User: What is the target, and where on it is the site?

Expert: The target is stage V sporulation protein G from Clostridium. The site is a surface formed by several beta strands and their adjoining loops. Every structure and outcome here is a prediction, and none rests on measurement.

User: The binder is a nanobody, and these are the sequences.

Target: MEITNIKIIKNESILKNTNLKGFAAITIDGEFVVNGIRIIEGKRGIFLDFPSRKNKVGRYINVAFPISNEARKKIEDAVMKVYNDKKE

Starting nanobody: QLQLVESGGGLVQPGGSLRLSCEASGFTFDNNMNYWYRQAPGKQRELVAFIASGDITLYADSVKGRFTISRDNAKNTVYLQMNSLRPEDTAIYYCVTWIPGPRGSDDYWGKGTPVTVSS

Structure prediction before any mutation:
């Protein structure tokens, strides 16, 4: 699995005093896009919240997410590299 | 061919309201990231509002509480409702969408719709 593109929208000029720091979309193997990834600052650092949808009973269900620690770390490392380098 | 066409701009008095529309052709807005930028004369472009999948929206501090971004997928249109307009909101407003591709992607920009807020 290769992360072949990363699009980030930073929230520095929009919501300075919120834990939501931006959004990411990733392209996997040049063929598959995961859109709507939230970049969130928690108490132990920045983490990714993968896309979710509200079901009929009002609960959020993730619709695209890594199922292994290796995949999660690969995605997180790739996104955070671009996030830390990206200016608005 | 991909196109974004903004409409709804114009001249309005301070305190007034405008609703900008952005209609897409050649693609659908559905799960894309969509946003509004504005550029006042002699200033840099600034992000005004952003909408992502679900109900998630972000706003610049300068417009929060006054502007609302929304999307109507059935009409393939993104809206910016602008209330309580101020002279400093005077700018050209651009509709922008992100279109993913195999090796990368570009933001696609509309031609812009001018908004003037003055007495």

What chemistry does the site offer?

Expert: The target's strands carry hydrophobic I9, F23, A25 and V33, along with positively charged K7 and R38. Its loops add N11, S13, N35 and G36. Numbering runs sequentially along each chain and follows no antibody scheme. All replacements are in the nanobody, and each variant is compared with the parent sequence, meaning the best design so far.

User: The starting nanobody has no reliable pose, so I56 in CDR2 has no assignable contacts. Does I56H cost anything in binding?

Expert: No, predicted binding holds about level. The histidine rests against target F23, but that contact apparently adds little in this setting. The parent sequence stays as it is.

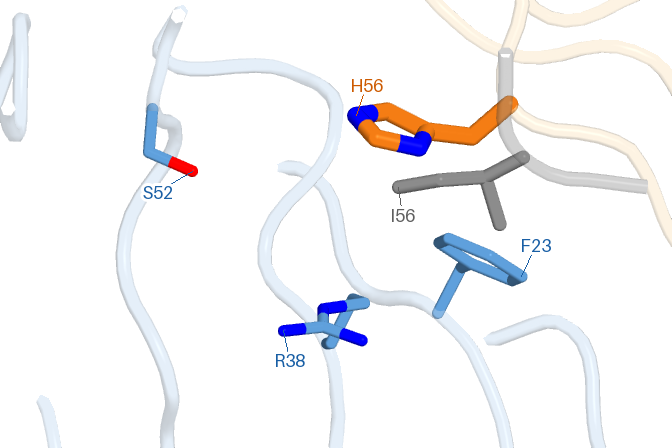
I56H with target F23, R38 and S52, showing the old side chain in gray, the new one in orange and target residues in blue. The close-ups each come from a single predicted structure, whose polar contacts are dashed; the text counts only contacts that most of the models share.

User: N31 in CDR1 likewise has no defined partner. How should N31Q rank against the parent sequence?

Expert: Below it, in the predictions. Glutamine offers the same amide on a longer side chain, and the nanobody still finds no settled position. There are no contacts to explain the decline, and N31 stays.

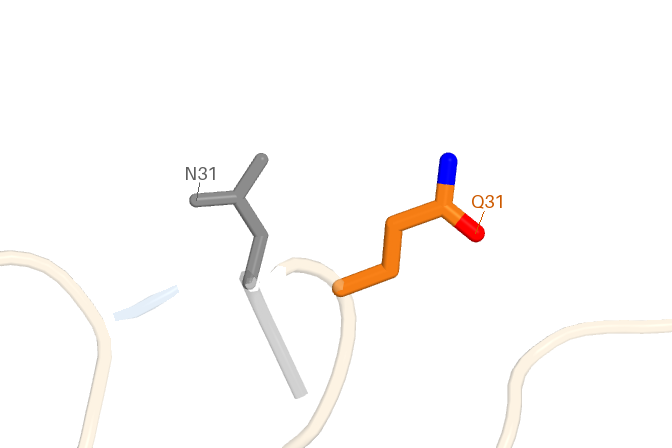
N31Q, with the old binder laid onto the new pose and no target residue near enough to draw.

User: G101 in CDR3 cannot be placed against the target either. Is G101S predicted to be the better binder?

Expert: No, it is predicted to be comparable. The serine only grazes target G30, probably too lightly to matter, and it is not carried forward.

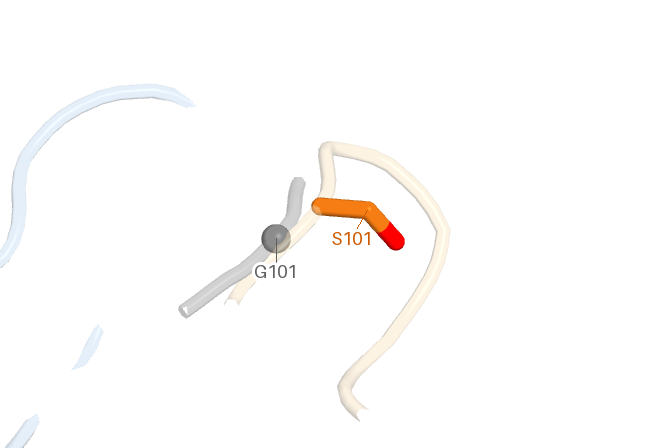
G101S, with no target residue near enough to draw.

User: M33 in CDR1 also lacks dependable contacts. Is M33W a weaker or stronger partner for the target?

Expert: Far stronger, according to the predictions. The tryptophan lies against target K7, I8, I9, A24 and A25 and forms a hydrogen bond to target N35. Its broad, rigid ring probably anchors the nanobody on the strands, while its ring NH supplies a hydrogen bond donor that methionine lacks. M33W enters the parent sequence.

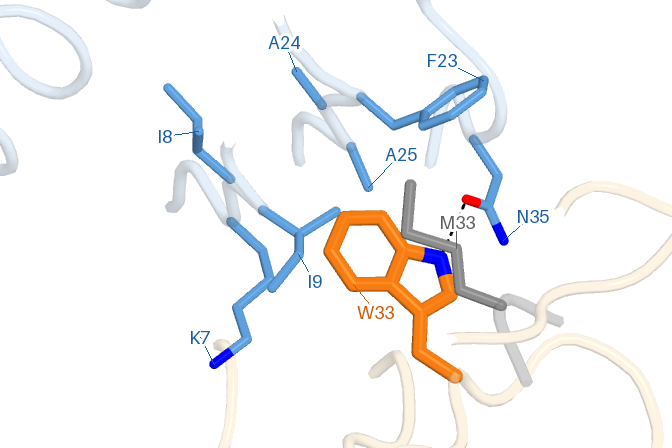
M33W with target K7, I8, I9, F23, A24, A25 and N35.

User: In this pose, W98 in CDR3 touches target K7 and A25. Does W98Y tend to improve or spoil binding?

Expert: It spoils predicted binding badly, and the variant has no trustworthy pose. Tyrosine is still aromatic, but its smaller ring may cover too little of the alanine and the lysine's hydrocarbon stem. W98 stays.

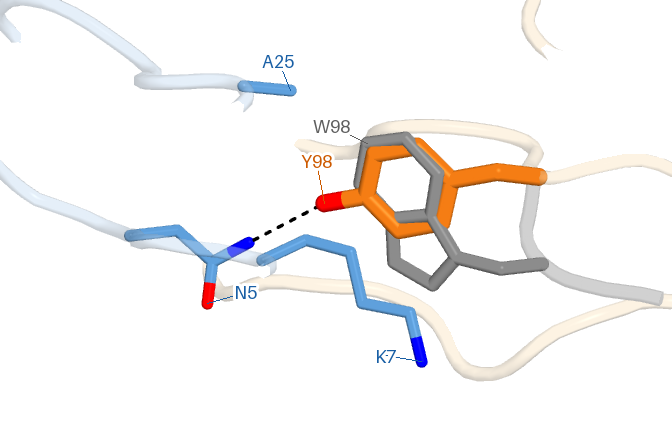
W98Y with target N5, K7 and A25.

User: With W33 present, I56 in CDR2 sits against target F23. Does binding go down after I56H in this background?

Expert: No, predicted binding goes up. Histidine keeps the contact with target F23 and also reaches G36, while nanobody framework residue K64 gains a hydrogen bond to target S13. The same replacement makes little difference in the starting sequence, which suggests that it pays off only once W33 holds the nanobody in place. I56H is carried forward.

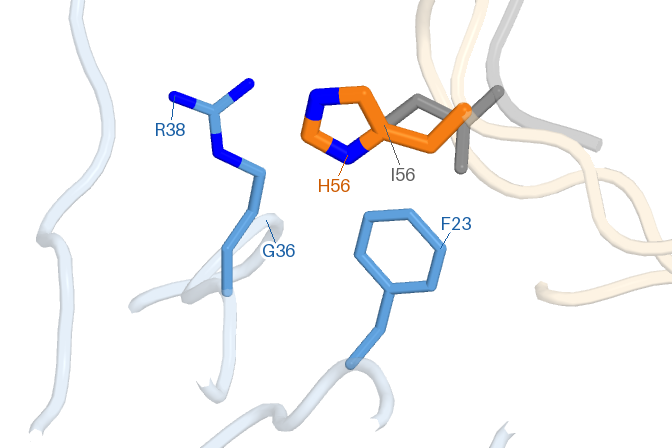
I56H with target F23, G36 and R38.

User: D107 in CDR3 forms a salt bridge with target K7. Does D107L cost anything in binding?

Expert: Yes, a great deal of predicted binding is lost, and the nanobody can no longer be placed with confidence. Leucine cannot pair with the lysine's positive charge, so the salt bridge probably helps to position CDR3. D107 is retained.

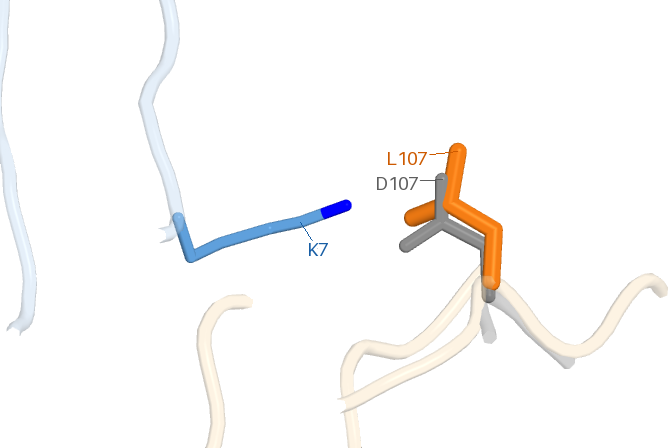
D107L laid onto the earlier design's pose, with target K7.

User: A52 in CDR2 makes no consistent contact with the target. Where should A52F rank against the parent sequence?

Expert: Above it, as modelled. The phenyl ring settles on target N35 and G36. Nearby, nanobody D55 gains a backbone hydrogen bond and a salt bridge to target R38, and nanobody H56 gains a hydrogen bond to the backbone of target G36. The larger side chain seems to fill a gap and seat the rest of CDR2. A52F joins the parent sequence.

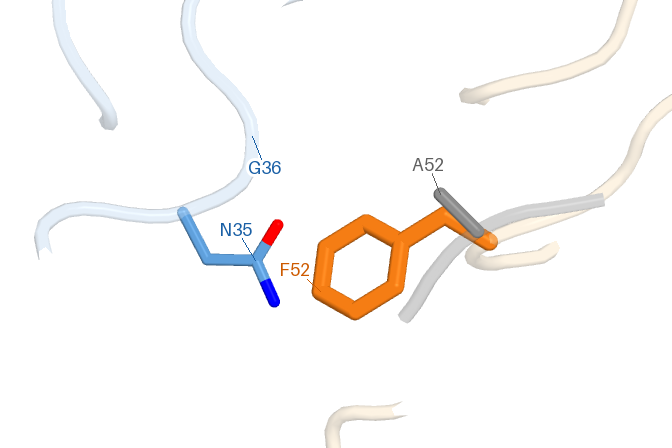
A52F with target N35 and G36.

User: S105 in CDR3 has no lasting contact with the target. Is S105L predicted to be the better binder?

Expert: No, it is predicted to be far worse. The leucine touches target K7 and V33 and makes a backbone hydrogen bond to target N5. Elsewhere, nanobody H56, W98 and R103 gain interactions with target R38, N35 and T4, respectively.

However, nanobody D55 loses both links to target R38, and H56 loses its hydrogen bond to target G36. Drawing CDR3 closer may disturb the fit of CDR2, although the contacts alone do not explain so large a drop. S105 stays.

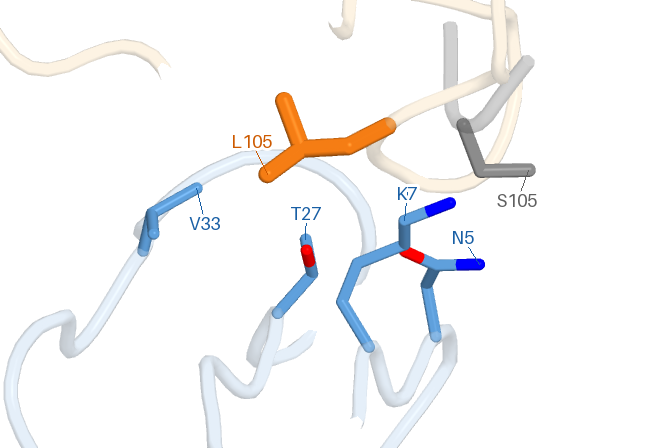
S105L with target N5, K7, T27 and V33.

User: W33 in CDR1 now covers target K7, I8, I9, F23, A24 and A25 and hydrogen bonds to N35. Is W33Y a weaker or stronger partner?

Expert: Much weaker, the predictions suggest. Tyrosine touches target K7, I9, A25 and N35 and hydrogen bonds to the backbone of A24 and A25. It gives up the packing against I8 and F23 and the hydrogen bond to N35. Nanobody L47 also loses touch with target I9, and H56 loses its hydrogen bond to target G36. The new polar bonds apparently cannot make up for tryptophan's shape and area, so W33 stays.

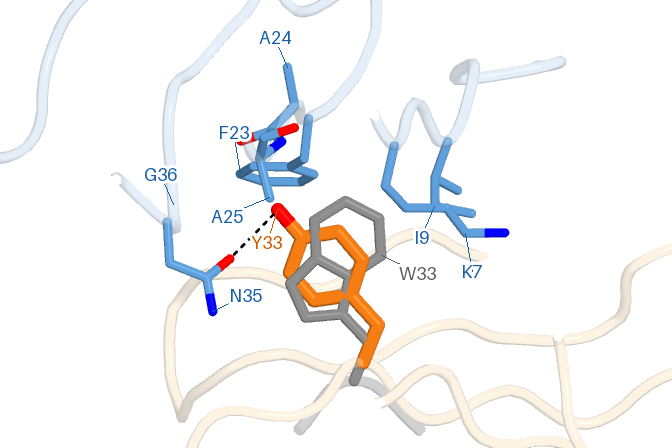
W33Y with target K7, I9, F23, A24, A25, N35 and G36.

User: W98 in CDR3 still rests on target K7 and A25. Does W98R tend to improve or spoil binding?

Expert: It is expected to spoil it severely, and no reliable pose remains. Arginine removes the ring and would bring a positive charge near target K7. Since uncharged tyrosine also fares badly, losing tryptophan's broad surface is the likelier common cause. W98 is kept.

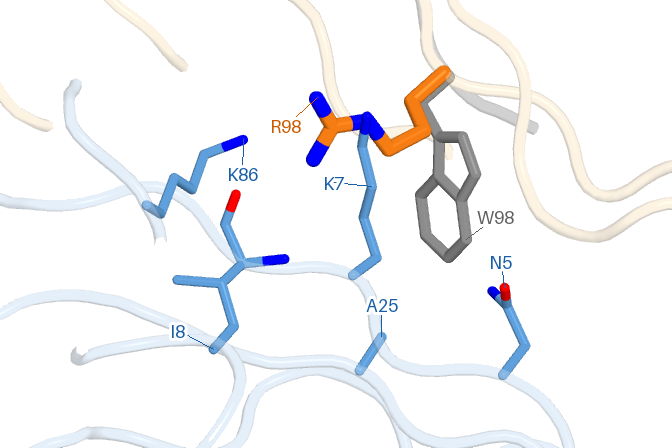
W98R laid onto the earlier design's pose, with target N5, K7, I8, A25 and K86.

User: F52 in CDR2 lies on target N35 and G36. Does binding go down after F52T?

Expert: Yes, predicted binding falls sharply. Threonine touches target F23 instead, and nanobody S53 gains a hydrogen bond to target N35. But D55 loses both links to target R38, and H56 loses its hydrogen bond to target G36. Neither alanine nor threonine supports that network, so phenylalanine's bulk probably helps to hold it together. F52 remains.

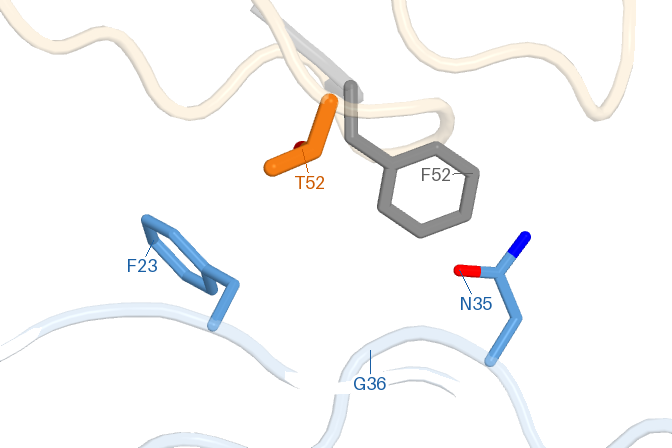
F52T with target F23, N35 and G36.

User: D55 in CDR2 holds target R38 through a salt bridge and a backbone hydrogen bond. Does D55R cost anything in binding?

Expert: No, computed binding stays about the same. The backbone hydrogen bond survives, although two positive charges now sit close together and nanobody H56 loses its contact with target R38. The new arginine leans on target Y60, which may compensate. This salt bridge therefore looks dispensable, but with no clear gain, the parent sequence keeps D55.

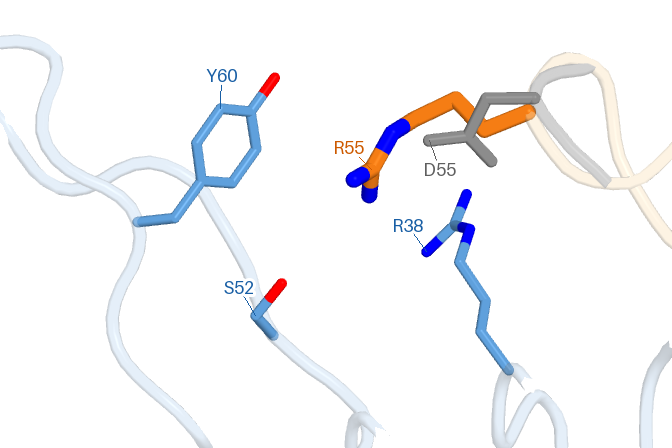
D55R with target R38, S52 and Y60.

User: P100 in CDR3 touches target V33. How should P100I rank against the parent sequence?

Expert: Below it in predicted binding. Isoleucine touches V33 too, so the contacts do not account for the difference. Proline may help by restricting the shape of the loop, and it stays.

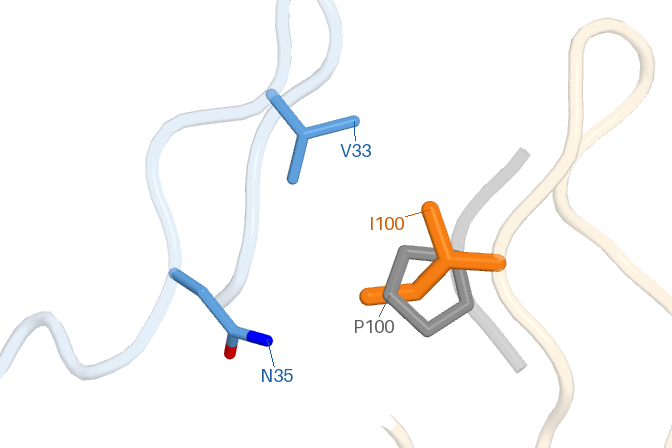
P100I with target V33 and N35.

User: Back in CDR1, W33 spans the target's strands around I9, F23 and A25 and hydrogen bonds to N35. Is W33D predicted to be the better binder?

Expert: No, it is predicted to be much worse. Aspartate keeps a hydrogen bond to target N35 but loses all the packing, and nanobody N31 loses its backbone hydrogen bond to that same asparagine. Together with methionine and tyrosine, this suggests that the position depends on broad, well-fitted coverage more than on hydrogen bonding alone. W33 is retained.

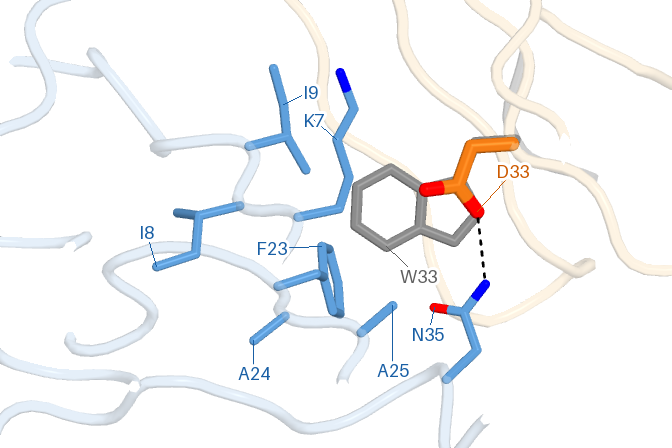
W33D with target K7, I8, I9, F23, A24, A25 and N35.

User: L58 in CDR2 contacts target I9, N11 and F23. Is L58T a weaker or stronger partner?

Expert: Weaker, as modelled. Threonine still meets target N11 and F23 but no longer reaches I9. Being shorter and more polar, it probably covers this hydrophobic patch less well. L58 stays.

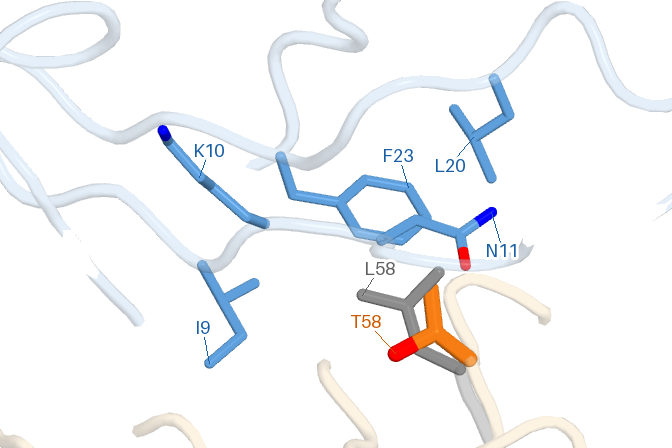
L58T with target I9, K10, N11, L20 and F23.

User: Which design comes out best overall?

Expert: The one carrying M33W, A52F and I56H. It is predicted to bind far better than the starting nanobody, and its interface is modelled with confidence.

Final nanobody: QLQLVESGGGLVQPGGSLRLSCEASGFTFDNNWNYWYRQAPGKQRELVAFIFSGDHTLYADSVKGRFTISRDNAKNTVYLQMNSLRPEDTAIYYCVTWIPGPRGSDDYWGKGTPVTVSS

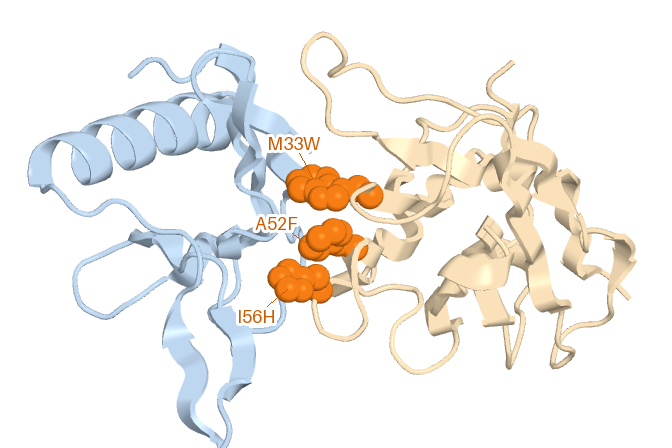
The whole final complex, with the target pale blue, the nanobody pale orange and the side chains that differ from the start as orange spheres.

User: What does this target want from a binder?

Expert: The predictions favor broad aromatic coverage of its strands. On the nanobody, that means tryptophan at 33, over target I9, F23 and A25 and within reach of N35, and tryptophan at 98, against target K7 and A25. They also favor an acidic side chain at 107 to pair with target K7, leucine at 58 to reach target I9, and proline at 100 beside target V33.

At the target's N35 and G36 loop, they favor phenylalanine at 52 and, with W33 in place, histidine at 56. Position 55 looks more tolerant, since either charge keeps the backbone hydrogen bond to target R38. Nanobody Y35, L47 and F50 also surround target I9, and D61 and K64 hydrogen bond to target S13, but no variant tests their importance.

The predictions argue against shrinking either tryptophan, even to tyrosine, putting threonine at 52 or 58, or exchanging the charge at 107 for leucine. They also disfavor leucine at 105, where new contacts for CDR3 come with the loss of established ones in CDR2.